Scientist: The target is a SnoaL-like domain-containing protein: MSDFDQMGIIVDWVDACRKGDIAALLDLYADDAQLECTCEGARRYRGRSEIEAYWQPRLSAFSLAGFGLEEIHPAPHGVHLEYSVAGALRIQASFGFSPDGKIRTTLCEPALQNAHDGCAC

The starting binder is a nanobody: EVQLVESGGGLVKPGGSLRLSCAASGFTFSDYAMAWFRQAPGKEREFVSAIFNGGYAYFADSVKGRFTISRDNAKNSLYLQMNSLRAEDTAVYYCARRPGNRLSSRADRFQYWGQGTLVTVSS

This is the structural model for those sequences.
């Protein structure tokens, strides 16, 4: 799968977050996907059910607080994204992909030292 | 030296169309993502659309479905096709570049800007 296709998948991911569309977001994930969030200590979410439980409340919050695309670019092993919530809280997300074009890994990290209060991924 | 020169602005009626061009020089155009921003009087520069070097595009919600973005790497040119224009699309439109094949919707992430081209949508 080309870097070209991976960038398009993450544009779709950003669009789903902006719309608060949990179904569209989850459709981008592989059945065996894993998500790790380090905002409040390392926590892992495995499979679509746990990933849905992670994203559902966050997408609701994005609708109220505002979701901003800061930066998106290709990386050696996937795609890097930086986004913001409420114009202030910055999150870095790294995405890895399955051979058939689904998101298999997601790593969310706070962008700044002082942004320890929330990973709003 | 990096130079970006916009053209194609003008006066158009609501519902009409315009095509903007940006001629780029001083860098390897095909290595970079490119963006369009606009600025209406009294407002901050606003993201319109951006395109990766391979052609995938991202749009602001206000223009999605009405505007398209394209590039011709052989001609070092970036384009914005604007359809179904509305009065609120009136602004100076800017072509912009930042380091690498990186999209951003934030104006402060862009180092290089053209002079702008004025688009006026009026009856």
């Amino acid at each position: 799968m080309s870097d070209f296709d991976q960038m398009g998948i993450i544009v779709d991911w950003v669009d789903a977050c902006r719309k608060g569309d949990i179904a569209a977001l989850l459709d981008l994930y592989a059945d065996d996907a894993q998500l790790e969030c380090t905002c409040e200590g390392a926590r892992r979410y495995r499979g679509r059910s746990e990933i849905e439980a992670y994203w559902q409340p966050r997408l609701s919050a994005f609708s109220l607080a505002g979701f901003g695309l800061e930066e998106i670019h290709p990386a050696p092993h996937g795609v890097h994204l930086e986004y913001s919530v409420a114009g202030a809280l910055r999150i870095q997300a790294s995405f890895g992909f399955s051979p058939d074009g689904k998101i298999r890994t997601t790593l969310c990290e706070p962008a700044l030292q002082n942004a320890h209060d929330g990973c709003a991924c | 030296e990096v130079q970006l020169v916009e053209s194609g602005g003008g006066l158009v009626k609501p519902g009409g169309s315009l095509r903007l061009s940006c001629a780029a020089s001083g860098f390897t155009f095909s290595d970079y993502a490119m963006a369009w921003f606009r600025q209406a009087p009294g407002k901050e520069r606003e993201f319109v659309s951006a395109i990766f070097n391979g052609g995938y595009a991202y749009f602001a919600d206000s223009v999605k479905g009405r505007f398209t973005i394209s590039r011709d790497n052989a001609k070092n040119s970036l384009y914005l096709q604007m359809n179904s224009l509305r009065a609120e699309d009136t602004a100076v439109y800017y072509c912009a570049r930042r380091p690498g094949n990186r999209l951003s919707s934030r104006a402060d992430r862009f180092q290089y800007w053209g002079q702008g081209t004025l688009v006026t949508v009026s009856s």

Where do they meet?

Colleague: On the target's helix from Met7 to Arg18 and its strand around Leu69 to His73. Numbered sequentially, the binder's CDR2 residues Phe52, Tyr56 and Tyr58 cover the helix, while CDR3 follows the strand and pairs arginines with its glutamates. The structures and binding changes are all computed predictions, unconfirmed by measurement.

Scientist: With that as the template, what does Asn101Val do in CDR3?

Colleague: Computed binding goes down sharply. Asn101 only grazes the target's Ile72, His73 and Pro74, yet the valine variant cannot be placed reliably. Those light contacts don't explain the loss.

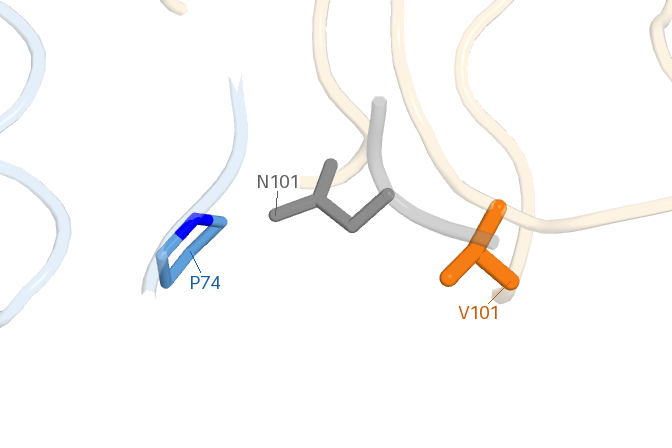
Asn101Val near target Pro74, with the old side chain gray, the new one orange and the target blue. Only one of the repeated predictions is pictured each time, with dashes for its possible hydrogen bonds; the discussion ignores those that don't recur across predictions.

Scientist: What about Arg102Thr with Leu103Ile?

Colleague: The modelled interface improves, and this becomes the template. Arg102 has a salt bridge to target Glu71 and a hydrogen bond to His73; threonine simply rests against both. Isoleucine keeps leucine's backbone hydrogen bond with target Ile72, though not its packing. Both new residues are beta-branched, which may favor an extended backbone beside the strand, but neither can be credited alone.

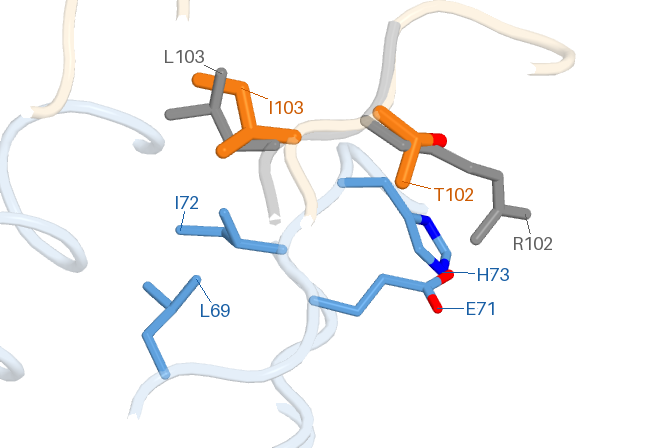
Arg102Thr and Leu103Ile beside target Glu71, Ile72 and His73.

Scientist: And Phe52Ile with Tyr58Lys, in CDR2?

Colleague: The modelled interface deteriorates badly, leaving no dependable pose. In the template, Phe52 lies against target Met7 and Ile72, while Tyr58 covers target Val11, Val14 and Leu69 and hydrogen-bonds to Arg18. Losing both rings probably strips away hydrophobic packing, and lysine may repel Arg18.

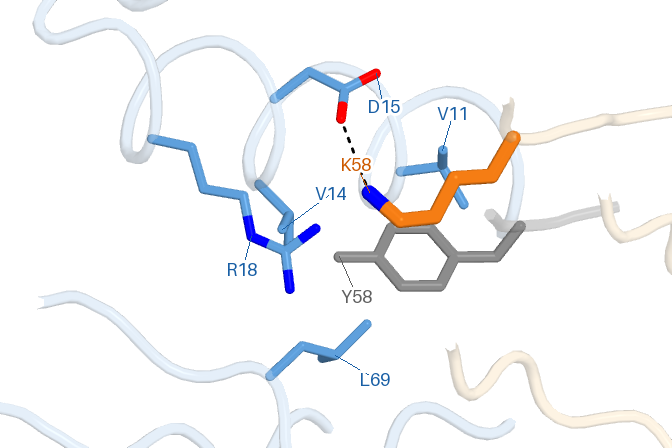
Tyr58Lys among target Val11, Val14, Arg18 and Leu69.

Scientist: How does Tyr56Trp fare?

Colleague: Computed binding goes down. Tyrosine touches the target's Asp5 and Gly8, whereas tryptophan keeps only Gly8. The larger ring seems a poorer fit at the start of the helix.

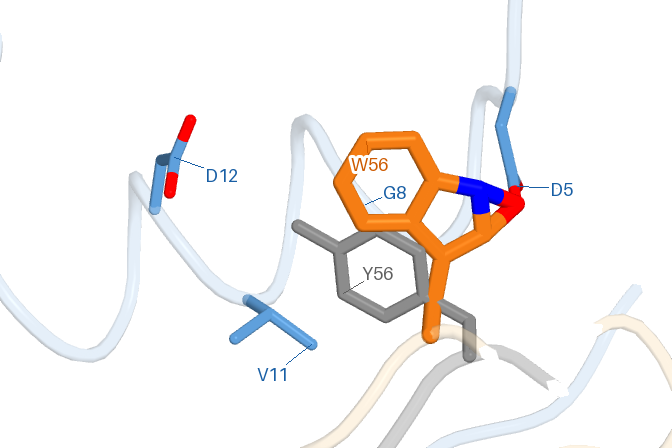
Tyr56Trp near target Asp5 and Gly8.

Scientist: What happens with Arg106His in CDR3?

Colleague: Computed binding is about level, so the template stays. A salt bridge to target Glu70 becomes a hydrogen bond, and a positive charge near target Arg90 is removed. The lost attraction and relieved repulsion may cancel.

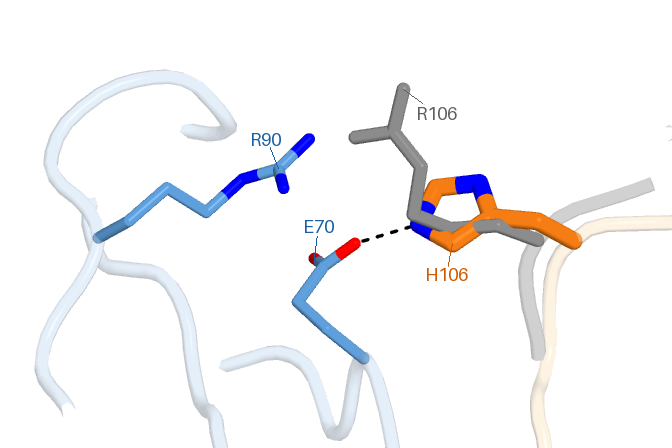
Arg106His with target Glu70 and Arg90.

Scientist: And Tyr56Phe together with Phe59Glu?

Colleague: With that CDR2 pair, the modelled interface deteriorates. Without its hydroxyl, the ring at 56 touches target Phe4 instead of Asp5, keeping Gly8. Position 59 goes from brushing target Arg18 to hydrogen-bonding it through the backbone. These contacts don't reveal which swap is responsible.

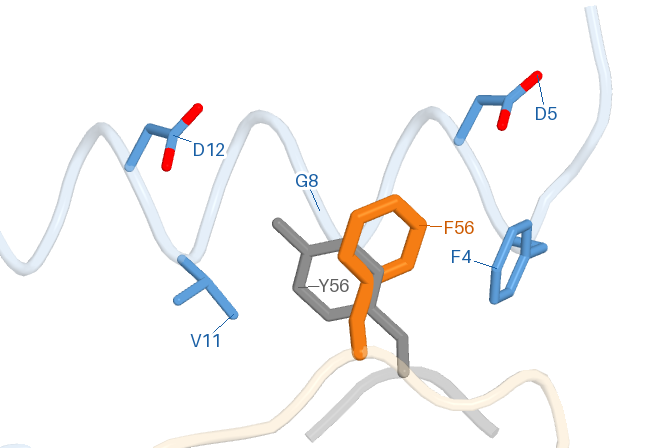
Tyr56Phe near target Phe4, Asp5 and Gly8.

Scientist: What does Ser105Phe do?

Colleague: Computed binding goes down steeply, and no reliable complex emerges. This CDR3 serine hydrogen-bonds to the backbone of target Leu69. Phenylalanine has no hydroxyl and probably lacks room so close to the strand.

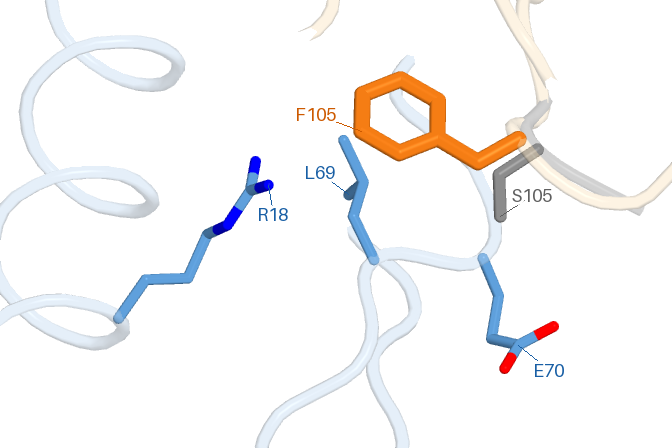
Ser105Phe beside target Arg18, Leu69 and Glu70.

Scientist: And Ser105Trp?

Colleague: The modelled interface deteriorates severely here too. The pose is uncertain, but a bulky ring replacing the small hydrogen-bond donor at target Leu69 suggests the same crowding.

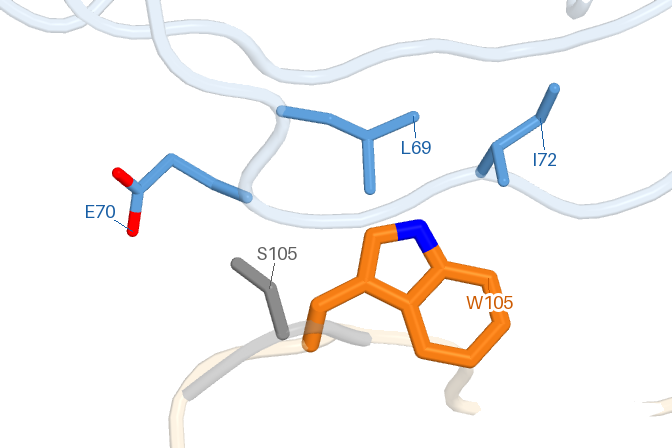
Ser105Trp laid onto the earlier design's pose, with target Leu69, Glu70 and Ile72.

Scientist: What about Tyr56Thr?

Colleague: Computed binding goes up, making this the template. Threonine settles against target Met7 in place of tyrosine's contacts with Asp5 and Gly8. A compact side chain may fit this end of the helix better than a ring does.

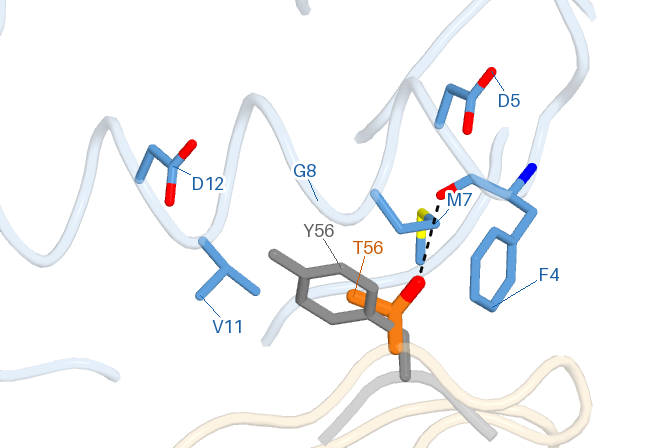
Tyr56Thr near target Asp5, Met7 and Gly8.

Scientist: How does Ser104Gly compare, in CDR3?

Colleague: The modelled interface holds about steady, and the template keeps serine. Glycine gives up the hydrogen bond to the backbone of target Glu70, and binder Arg109 loses its salt bridge to target Glu71. Apparently neither is essential.

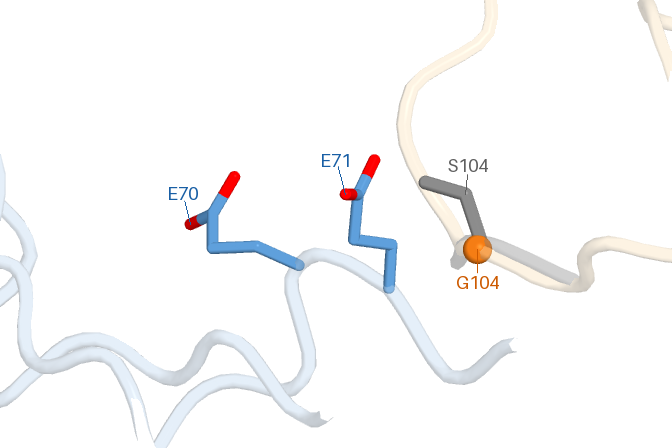
Ser104Gly beside target Glu70 and Glu71.

Scientist: And Tyr58Arg?

Colleague: That sends computed binding down. Arginine still reaches target Val11 and Leu69, but loses the packing against Val14 and Arg18 and the hydrogen bond to the latter. It also puts a positive charge beside Arg18, which likely repels it.

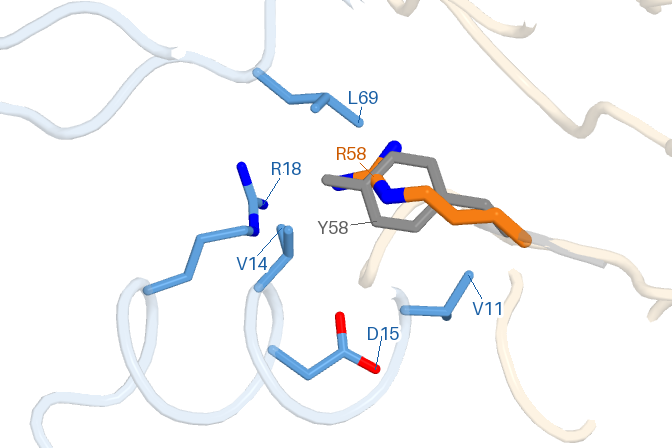
Tyr58Arg among target Val11, Val14, Arg18 and Leu69.

Scientist: What comes of Ser104Phe?

Colleague: The modelled interface deteriorates greatly. The ring lies against target Glu70 and Glu71, replacing serine's hydrogen bond. Binder Arg98 loses its salt bridge to Glu71, and binder Arg109 its bridges to both glutamates. Since glycine is tolerated, the likely problem is bulk disrupting this wider charge network.

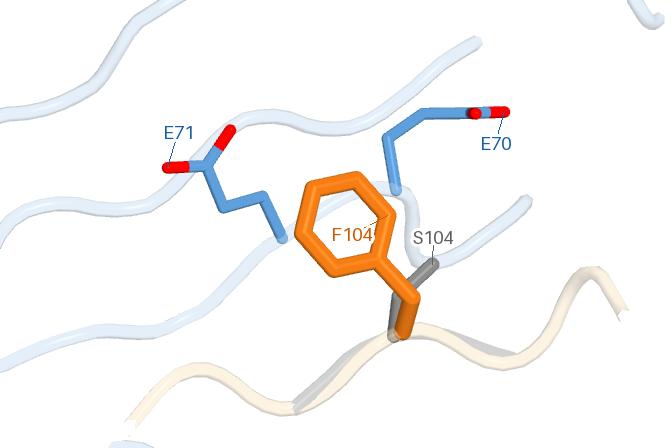
Ser104Phe beside target Glu70 and Glu71.

Scientist: And Ser105Thr?

Colleague: The modelled interface improves, and the swap joins the template. Threonine keeps the hydrogen bond to target Leu69's backbone, adds packing against that residue, and forms a backbone-to-backbone hydrogen bond with target Glu70, although binder Arg109 loses its bridge there. One extra methyl seems to fit where rings cannot.

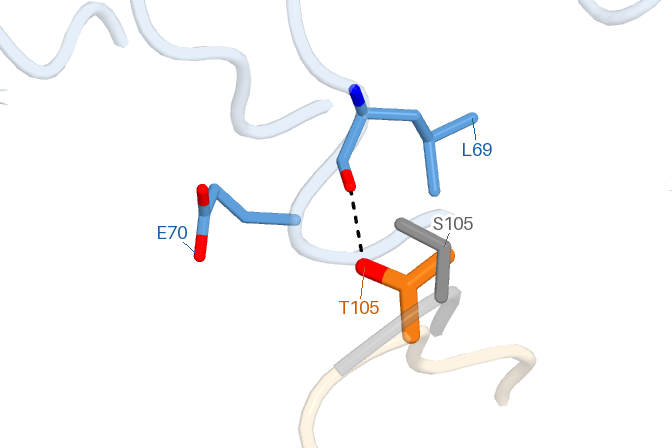
Ser105Thr beside target Leu69 and Glu70.

Scientist: What about Tyr58Trp with Ile103Tyr?

Colleague: Computed binding goes far down, with no trustworthy placement. The template's Tyr58 fits against target Val14, Arg18 and Leu69, and its Ile103 now both touches and backbone-pairs with target Ile72. Either enlargement, or both, could overfill the site.

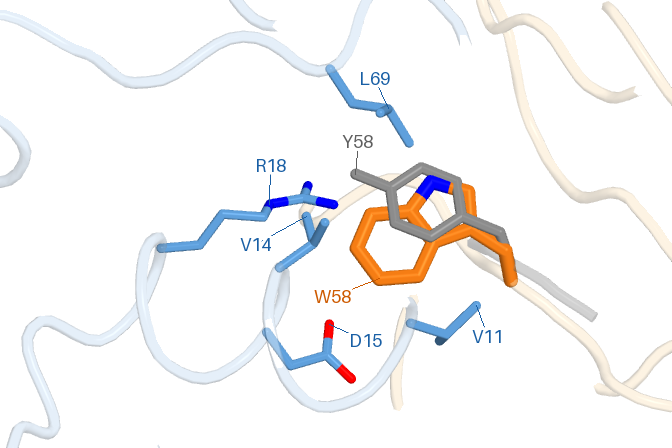
Tyr58Trp among target Val14, Arg18 and Leu69.

Scientist: And Tyr58Phe with Thr102Arg?

Colleague: Computed binding is essentially unchanged, so the template stands. Phenylalanine loses the hydrogen bond to target Arg18 but retains the ring's packing and also touches Val11. Arginine regains its salt bridge to target Glu71 and hydrogen bond to His73. The swaps may each be neutral, or may offset one another.

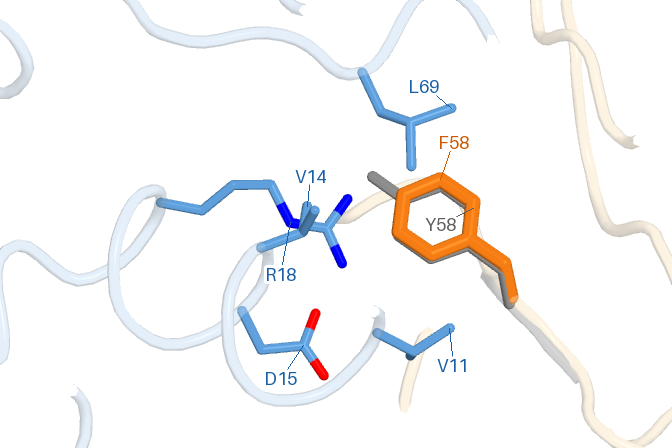
Tyr58Phe among target Val11, Val14, Arg18 and Leu69.

Scientist: Which variant ranks highest overall?

Colleague: The one carrying Tyr56Thr, Arg102Thr, Leu103Ile and Ser105Thr. Its modelled interface is confidently predicted and much improved over the start: EVQLVESGGGLVKPGGSLRLSCAASGFTFSDYAMAWFRQAPGKEREFVSAIFNGGTAYFADSVKGRFTISRDNAKNSLYLQMNSLRAEDTAVYYCARRPGNTISTRADRFQYWGQGTLVTVSS

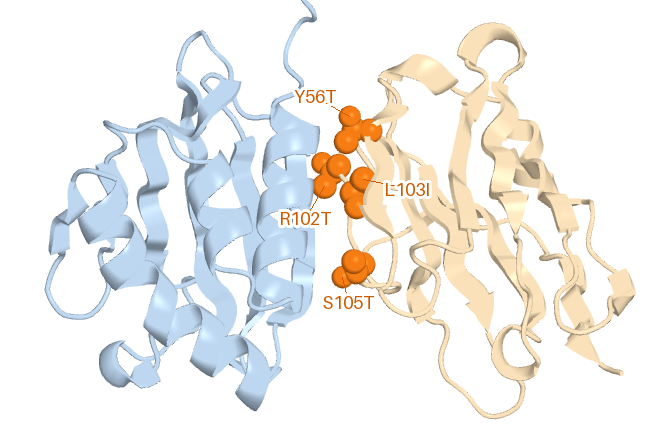
The final complex, with the target pale blue, the binder pale orange and side chains that differ from the start as orange spheres.

Scientist: So what does this target want from a binder?

Colleague: Against its helix, the predictions favor Phe52, a compact threonine at 56, and tyrosine or perhaps phenylalanine at 58. The binder's framework residues Asp61 and Lys64 add salt bridges to target Arg18 and Asp15, respectively.

Along its strand, they favor keeping binder Asn101, followed by Thr102 and Ile103 together, a small residue at 104 and threonine at 105, with 103 and 105 pairing backbone to backbone with the target. Binder Arg98, Arg106 and Arg109 complement the target's acidic Glu70, Glu71 and Glu82.

They disfavor tryptophan at binder position 56, positive charge at 58, valine at 101, and bulky rings at 104 or 105.